# Side-chain swaps in a minibinder against a DUF1036 protein

The binder covered a stretch of strands and loops on a DUF1036 domain-containing protein from a Pseudomonadota bacterium. This surface combined aromatic side chains, a glycine-containing loop and an acidic chain end.

Target sequence: MRLAFTALVLALLWATPSFAQKGDTLSTASGQLTIRVCNESGRHVFSAFIYRSNGVWRSEGWFRVNNGQCEDIVTSDNLRFYAFAEEVGNIDYYWGGNFEHCIWRPGPYDDVVDPNATVCQPGQDSVMFTEWVADHFGTFTWTLDP

Starting binder, 74 residues: MSRLIFIQKGPPPGQYAASVPAADADAVRAALTADGVSDDDIIRQEPLPLVGRTQFTFRRPEARDLLRRMRDAA

Predicted structure:
């Protein structure tokens, strides 16, 4: 009876969420990047990402991030990823860069892609993603400014 | 008059990107340089002709603050 009670106490201590956060860098720091978006723009956004997962490149959208919120979006196994965001209801207000790639509107979509392909399928739009390269694995924050 | 300047802070610590109208690119660079942002701190200046803009990639928060002021200036 005392051994079973002690095991339950140890299991409860082991299950606390605060311990899980520190352990992720040991198992995932060698190859996992959590992409966090913090939206400080004053506008609600949909975001889209091109990232590597399980050894293949994926294009995935749209992730809603309301003004004033931070969200953990996807986990990448590569330090390089591509990010795009646009205002909900206003595609002329966007955060992007120089990396042209095809997307679907509306979402959701989650496709295996070739990051070097530039020809869109019928029904896709082309948008200009920002290329970001993290300097180490872990949680990496992309912030949308006003 | 508000300029359409879109600013993002990148995942690399201390790195920013700002998209400005293409017609404003030379004025933006001159303003950054006059405010003491070095050419080494402006990592990239990159035309985006498909969207009529220029993107600056830079390290300094002072440059981000100047760009916010230029965006908000009449």
């Amino acid at each position: 009876m005392r051994l079973a009670f002690t095991a339950l106490v140890l299991a409860l201590l082991w299950a606390t969420p605060s311990f899980a956060q520190k352990g992720d860098t040991l198992s995932t720091a060698s190859g996992q990047l959590t992409i966090r978006v913090c939206n400080e723009s004053g506008r609600h956004v949909f975001s889209a990402f091109i990232y590597r997962s399980n050894g293949v490149w994926r294009s995935e959208g749209w992730f809603r991030v309301n003004n004033g919120q931070c969200e953990d979006i996807v986990t990448s196994d590569n330090l390089r990823f591509y990010a795009f965001a646009e205002e909900v209801g206003n595609i002329d207000y966007y955060w992007g860069g120089n990396f042209e790639h095809c997307i679907w509107r509306p979402g959701p979509y989650d496709d295996v892609v070739d990051p070097n392909a530039t020809v869109c399928q019928p029904g896709q739009d082309s948008v200009m993603f920002t290329e970001w390269v993290a300097d180490h694995f872990g949680t990496f924050t992309w912030t949308l400014d006003p | 008059m508000s300029r359409l300047i879109f600013i993002q802070k990148g995942p690399p610590p201390g790195q920013y990107a700002a998209s400005v109208p293409a017609a404003d690119a030379d004025a933006v660079r001159a303003a950054l340089t006059a405010d003491g942002v070095s050419d080494d701190d402006i990592i990239r200046q990159e035309p985006l002709p498909l969207v009529g803009r220029t993107q600056f990639t830079f390290r300094r928060p002072e440059a981000r603050d100047l760009l916010r002021r230029m965006r908000d200036a009449a």

The binder's first strand paired with the target's backbone at Thr143 and Asp145. The following loop lay against target Trp132 and Phe140, and arginines on the binder's second helix met the target's C-terminus. All structures and binding outcomes described here came from computation, and none was measured. Each candidate was made from, and compared with, the best design at that point, called the parent.

## The first two strands and their flanking loops

Serine in place of binder Pro11 gave a much lower predicted affinity. The proline had rested against target Phe81, Trp132 and Phe140, whereas the variant could not be placed reliably. A small polar side chain probably made a poor substitute for a rigid, nonpolar ring among these aromatics.

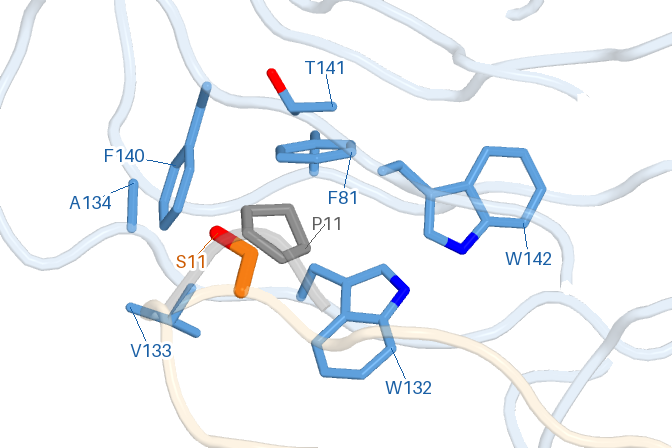
Serine (orange) in place of Pro11 (gray), overlaid on the parent's pose, with target residues including Phe81, Trp132 and Phe140 in blue. Throughout, dashed lines are the polar contacts of just the one model drawn; the text follows the consensus of the predictions, so the two can differ.

With lysine in place of Ala17, on the binder's second strand, predicted affinity fell steeply. Alanine had lain against target Trp132, and no dependable complex emerged with lysine. The site may have lacked room for a long, charged side chain.

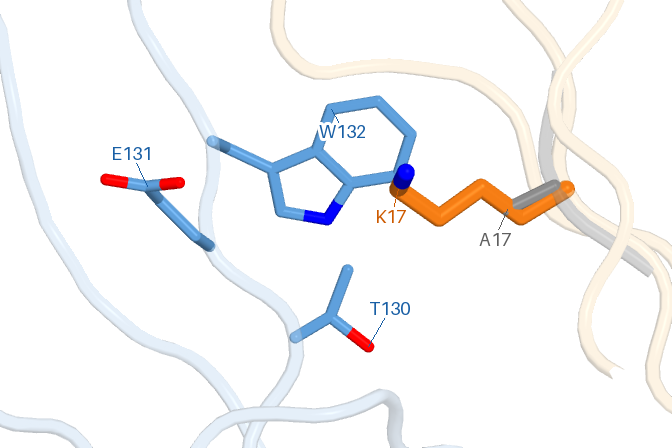
Lysine in place of Ala17, overlaid on the parent's pose near target Thr130, Glu131 and Trp132.

Leucine in place of binder Ile5 also left predicted affinity far lower. Isoleucine, just ahead of the first strand, had made no lasting contact with the target, yet the binding mode became uncertain. The contacts did not explain this.

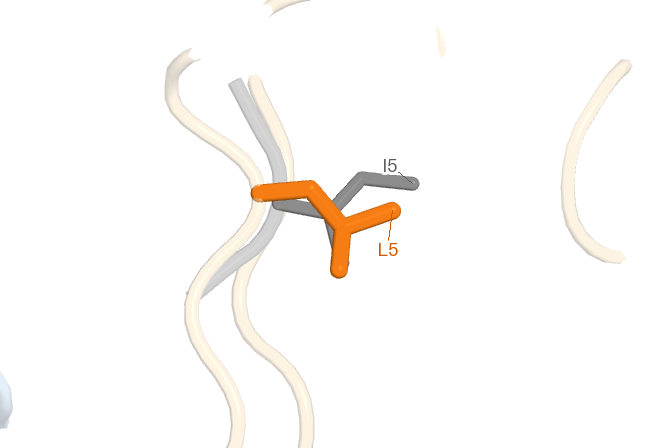
Leucine in place of Ile5, with no target residue near enough to be shown.

The next candidate combined phenylalanine in place of binder Ile5 with asparagine in place of Gln55, and its predicted affinity was much lower. Gln55, on the fourth strand, had only grazed target Gly96, Gly97 and Thr130. The variant had no reliable placement, and the two swaps could not be judged separately.

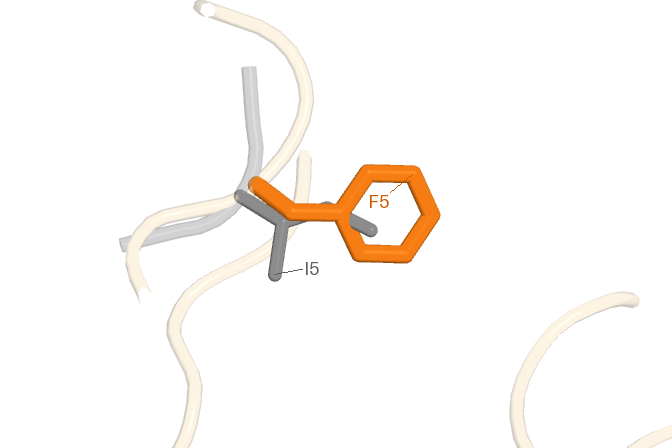
Phenylalanine in place of Ile5, overlaid on the parent's pose, with no target residue close enough to draw.

Tyrosine in place of binder Pro11 lowered predicted affinity sharply. No trustworthy arrangement replaced the proline's contacts with target Phe81, Trp132 and Phe140. Since a small side chain and a large aromatic one had both fared poorly, this parent probably depended on proline's compact shape or its restraint of the loop.

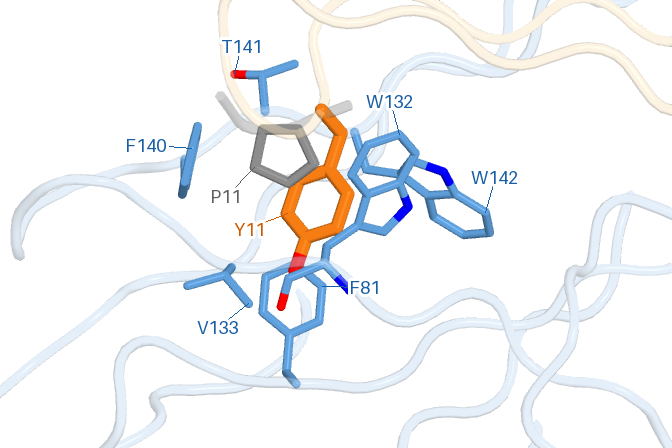
Tyrosine in place of Pro11, overlaid on the parent's pose beside target Phe81, Trp132 and Phe140.

## The central strands

Methionine in place of binder Gln55 produced a much higher predicted affinity. Where glutamine had merely brushed the target, methionine settled against target Gly97, although binder Pro12 lost its contact with target Trp132. Glycine leaves the backbone exposed, and a flexible nonpolar side chain could plausibly cover it without burying an unpaired amide. This candidate became the parent.

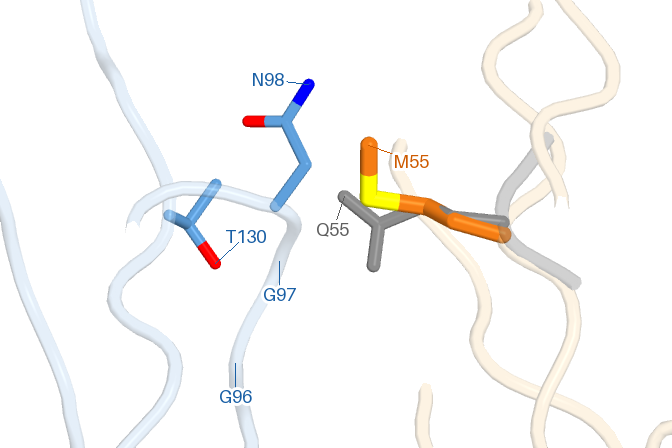
Methionine in place of Gln55, beside target Gly96, Gly97, Asn98 and Thr130.

Predicted affinity was far lower with proline in place of binder Lys9 together with glutamine in place of Glu46. Lys9 had made a main-chain hydrogen bond with target Thr143, and Glu46, on the third strand, had hydrogen-bonded to target Asn98. The new complex was unresolved. Proline lacks a backbone NH and can disrupt strand pairing, but neither swap was tested alone.

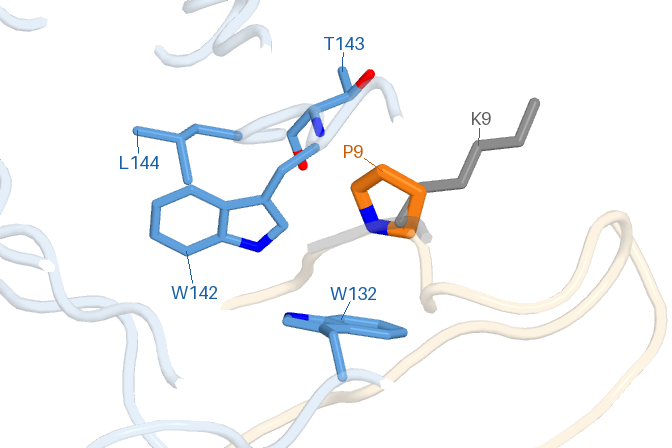
Proline in place of Lys9, overlaid on the parent's pose near target Trp132, Trp142, Thr143 and Leu144.

Tyrosine in place of binder Lys9 gave a much lower predicted affinity, with no well-defined binding mode. Lysine's bond to target Thr143 had used only its backbone, which tyrosine could also supply, so that contact did not account for the loss.

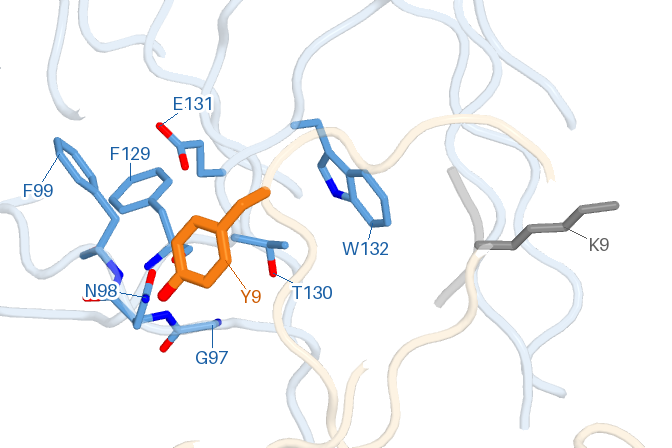
Tyrosine in place of Lys9, overlaid on the parent's pose, with target residues including Phe99, Phe129 and Trp132.

A large drop in predicted affinity followed glutamate in place of Gln15, on the binder's second strand. Glutamine had only skimmed target Trp132, and the variant's position was uncertain. A negative charge may have been unwelcome beside the indole ring, though so slight a contact was weak evidence.

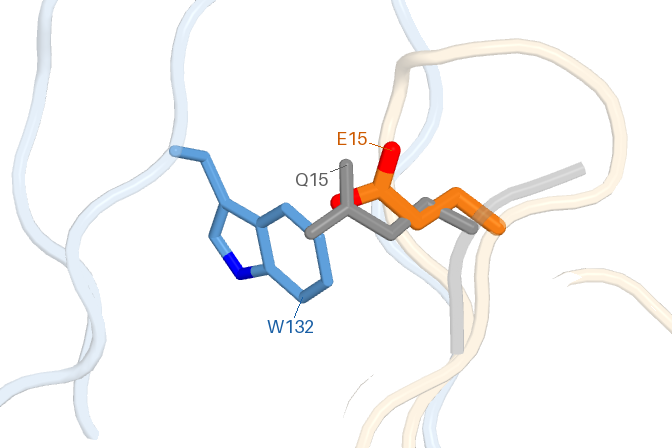
Glutamate in place of Gln15, next to target Trp132.

## Around the target's C-terminal strand

With glutamine in place of Arg71, on the binder's second helix, predicted affinity was much lower. Arginine had leaned against target Pro146 and hydrogen-bonded to its backbone, while the variant found no settled position. Shorter and uncharged, glutamine was probably a poorer partner for the chain end.

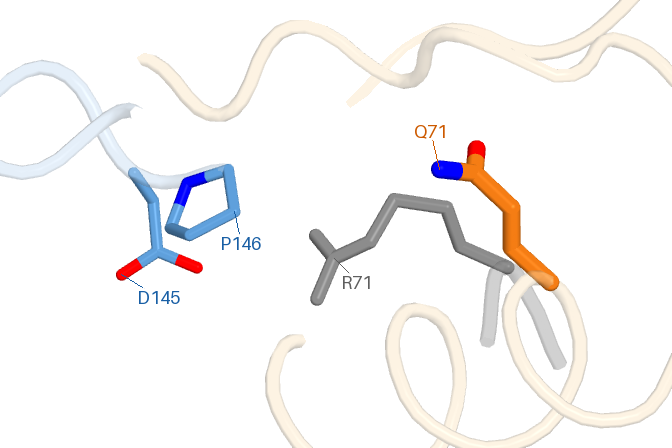
Glutamine in place of Arg71, overlaid on the parent's pose by target Asp145 and Pro146.

Asparagine in place of binder Gln8 cut predicted affinity heavily. From the first strand, glutamine had hydrogen-bonded to the backbone of target Gly96 and to Thr130, Trp132 and Trp142. The variant could not be docked with confidence. Asparagine carries the same amide on a side chain one carbon shorter, which suggested that this network required a precise reach.

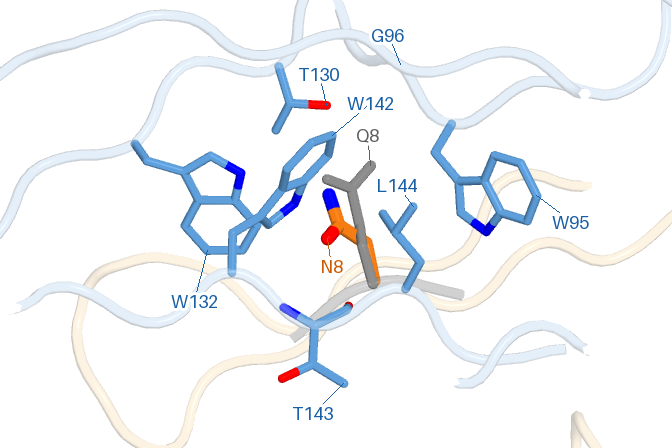
Asparagine in place of Gln8, overlaid on the parent's pose among target Gly96, Thr130, Trp132 and Trp142.

The candidate with glutamate in place of binder Arg68 had a far lower predicted affinity. This helix arginine had formed a salt bridge with target Asp145, and no reliable complex remained. Reversing the charge likely turned attraction into repulsion.

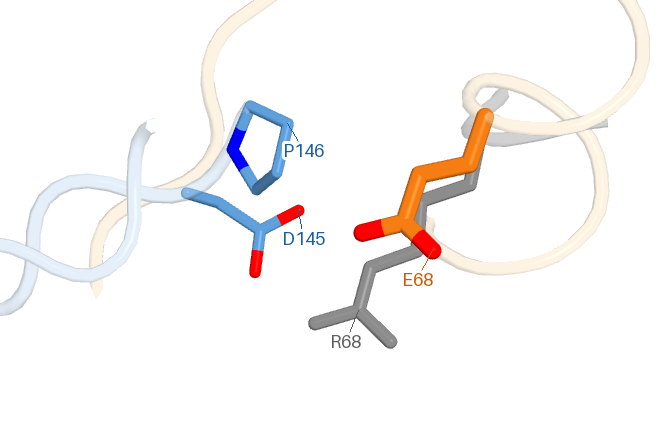
Glutamate in place of Arg68, overlaid on the parent's pose near target Asp145 and Pro146.

Histidine in place of Arg64, one turn earlier on the binder's helix, likewise gave a much lower predicted affinity and an uncertain placement. Arginine had made only marginal contact with target Asp145 in this parent. Its positive charge may still have helped at a distance, which the shorter, mostly neutral histidine would not reproduce.

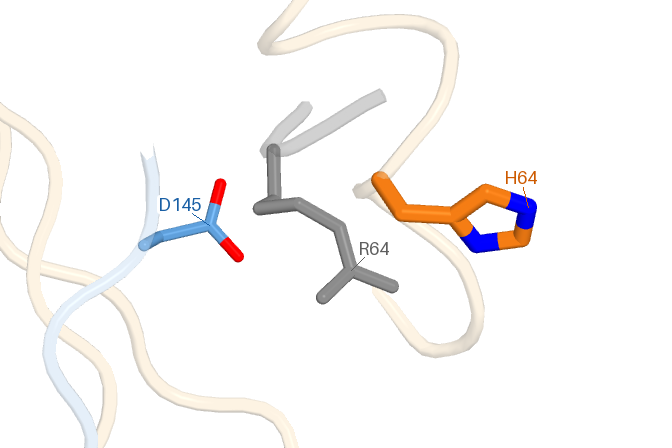
Histidine in place of Arg64, overlaid on the parent's pose opposite target Asp145.

## The fourth strand

Predicted affinity dropped a long way with isoleucine in place of binder Arg53. Arginine had only just reached target Tyr94, yet the variant lacked a dependable binding mode. That faint contact offered no clear explanation.

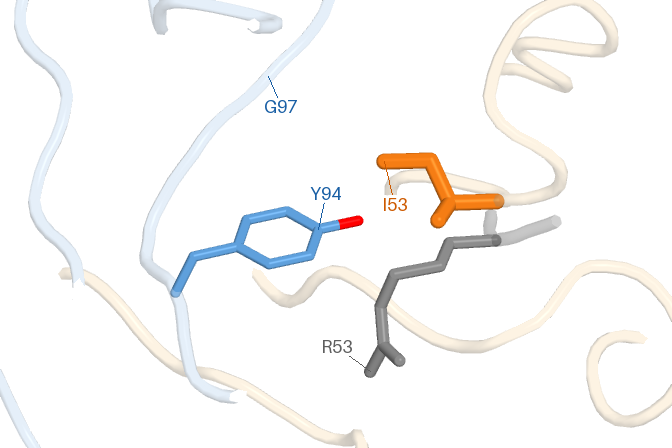
Isoleucine in place of Arg53, near target Tyr94 and Gly97.

## The first strand and the proline-rich loop

Methionine in place of binder Pro12 gave a higher predicted affinity. Proline had lightly touched target Asp135, whereas methionine lay against Ala134, Asp135 and Phe140. Elsewhere, binder Gln8 gained contact with target Trp95, binder Pro11 with target Phe81, and binder Gln15 hydrogen-bonded to the backbone of target Val133. The longer side chain probably covered nonpolar surface beyond proline's reach. This candidate became the parent, carrying Met12 and Met55.

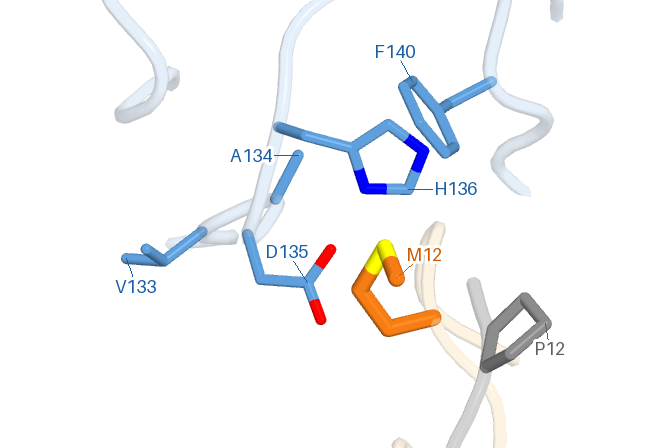
Methionine in place of Pro12, beside target Val133, Ala134, Asp135, His136 and Phe140.

Tyrosine in place of binder Lys9, tested on this new parent, again made predicted affinity much lower. Lysine had kept its main-chain bond with target Thr143, but the variant could not be positioned reliably. The contacts still gave no reason.

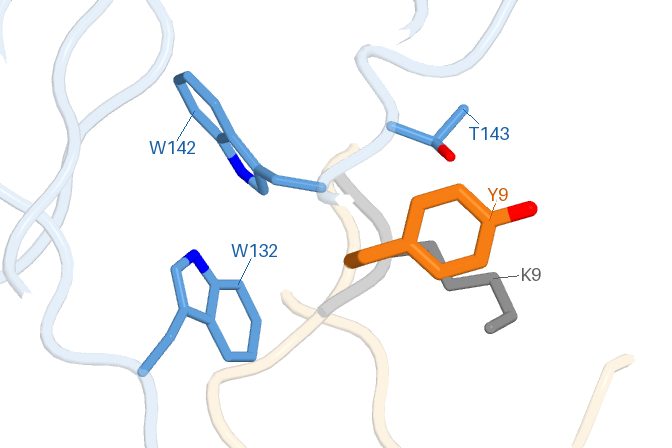
Tyrosine in place of Lys9, overlaid on the parent's pose near target Trp132, Trp142 and Thr143.

Tyrosine in place of binder Lys9, combined with leucine in place of Pro13, raised predicted affinity. Tyr9 retained the backbone bond to target Thr143 and added packing against that residue. Pro13 had made no consistent contact, but Leu13 lay against target Trp132, Asp135 and Phe140. Binder Pro11 left target Phe81, Trp132 and Phe140 for Thr141, while binder Met12 reached target His136 and binder Leu50 reached target Met128.

This candidate differed from the preceding one only by Leu13, so leucine turned the loss into a gain, perhaps by taking over the aromatic patch and letting the loop shift. Leu13 was never tested alone, and whether Tyr9 contributed remained unknown. Both swaps were carried forward.

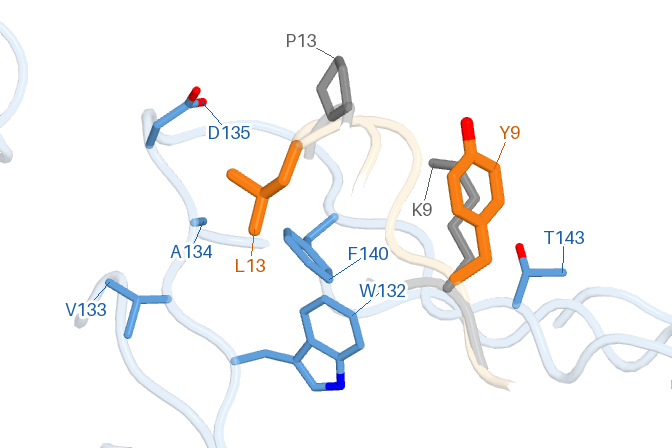
Tyrosine in place of Lys9 and leucine in place of Pro13, with target residues including Trp132, Asp135, Phe140 and Thr143.

Tryptophan in place of binder Gln8 resulted in a far lower predicted affinity. Glutamine had sat against target Trp95, Thr130 and Trp142 while keeping its hydrogen-bond network, and the variant gave no credible complex. An indole was probably too bulky and could not replace the amide's bonds. As with asparagine, the site appeared to demand both the size and the polarity of glutamine.

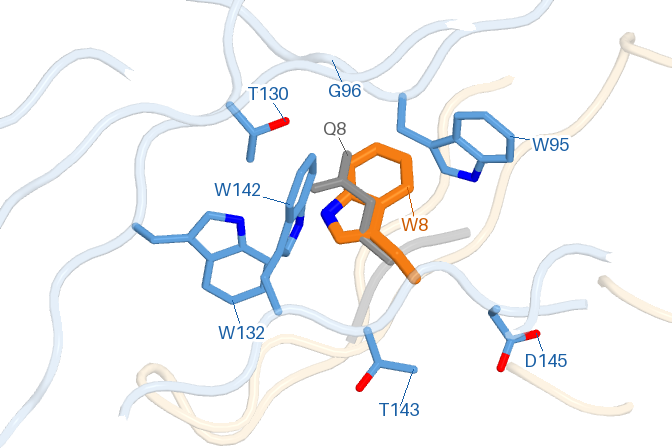
Tryptophan in place of Gln8, overlaid on the parent's pose among target Trp95, Gly96, Thr130, Trp132 and Trp142.

## The resulting interface

The best design carried Tyr9, Met12, Leu13 and Met55. Its predicted affinity was much higher than that of the starting binder, and its interface was modelled with confidence.

Final binder: MSRLIFIQYGPMLGQYAASVPAADADAVRAALTADGVSDDDIIRQEPLPLVGRTMFTFRRPEARDLLRRMRDAA

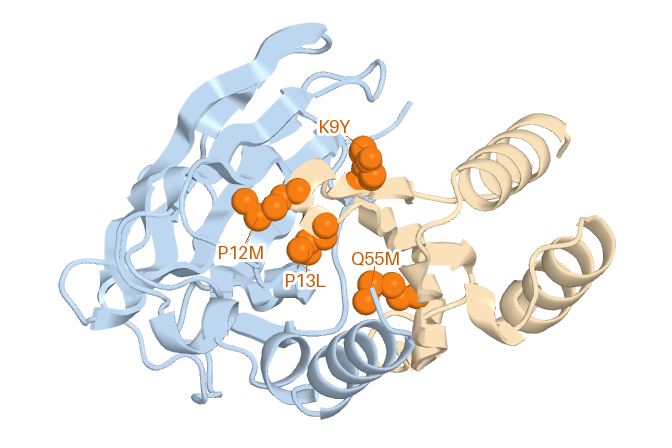
The whole final complex, with the target in pale blue, the binder in pale orange and the side chains changed from the start as orange spheres.

## What the predictions favored

The predictions favored a binder strand paired with target Thr143 and Asp145 through positions 9 and 7, with glutamine at position 8 bonding to target Gly96, Thr130, Trp132 and Trp142. They also favored arginines at binder positions 64, 68 and 71, facing target Asp145 and Pro146. Gains came with nonpolar side chains where contact had been sparse: Met55 over target Gly97, Met12 by target Ala134 and Phe140, and Leu13 on target Trp132 and Phe140. Tyr9 was tolerated only alongside Leu13.

Swaps to avoid included a shorter or bulkier residue at binder position 8, loss of positive charge near the target's C-terminus, and lysine at 17 or glutamate at 15 beside target Trp132. Pro11 was also best retained, although it was tested only before its contacts shifted. Sparse contact did not guarantee freedom to change a residue, since swaps at binder Ile5 and Arg53 sharply lowered predicted affinity.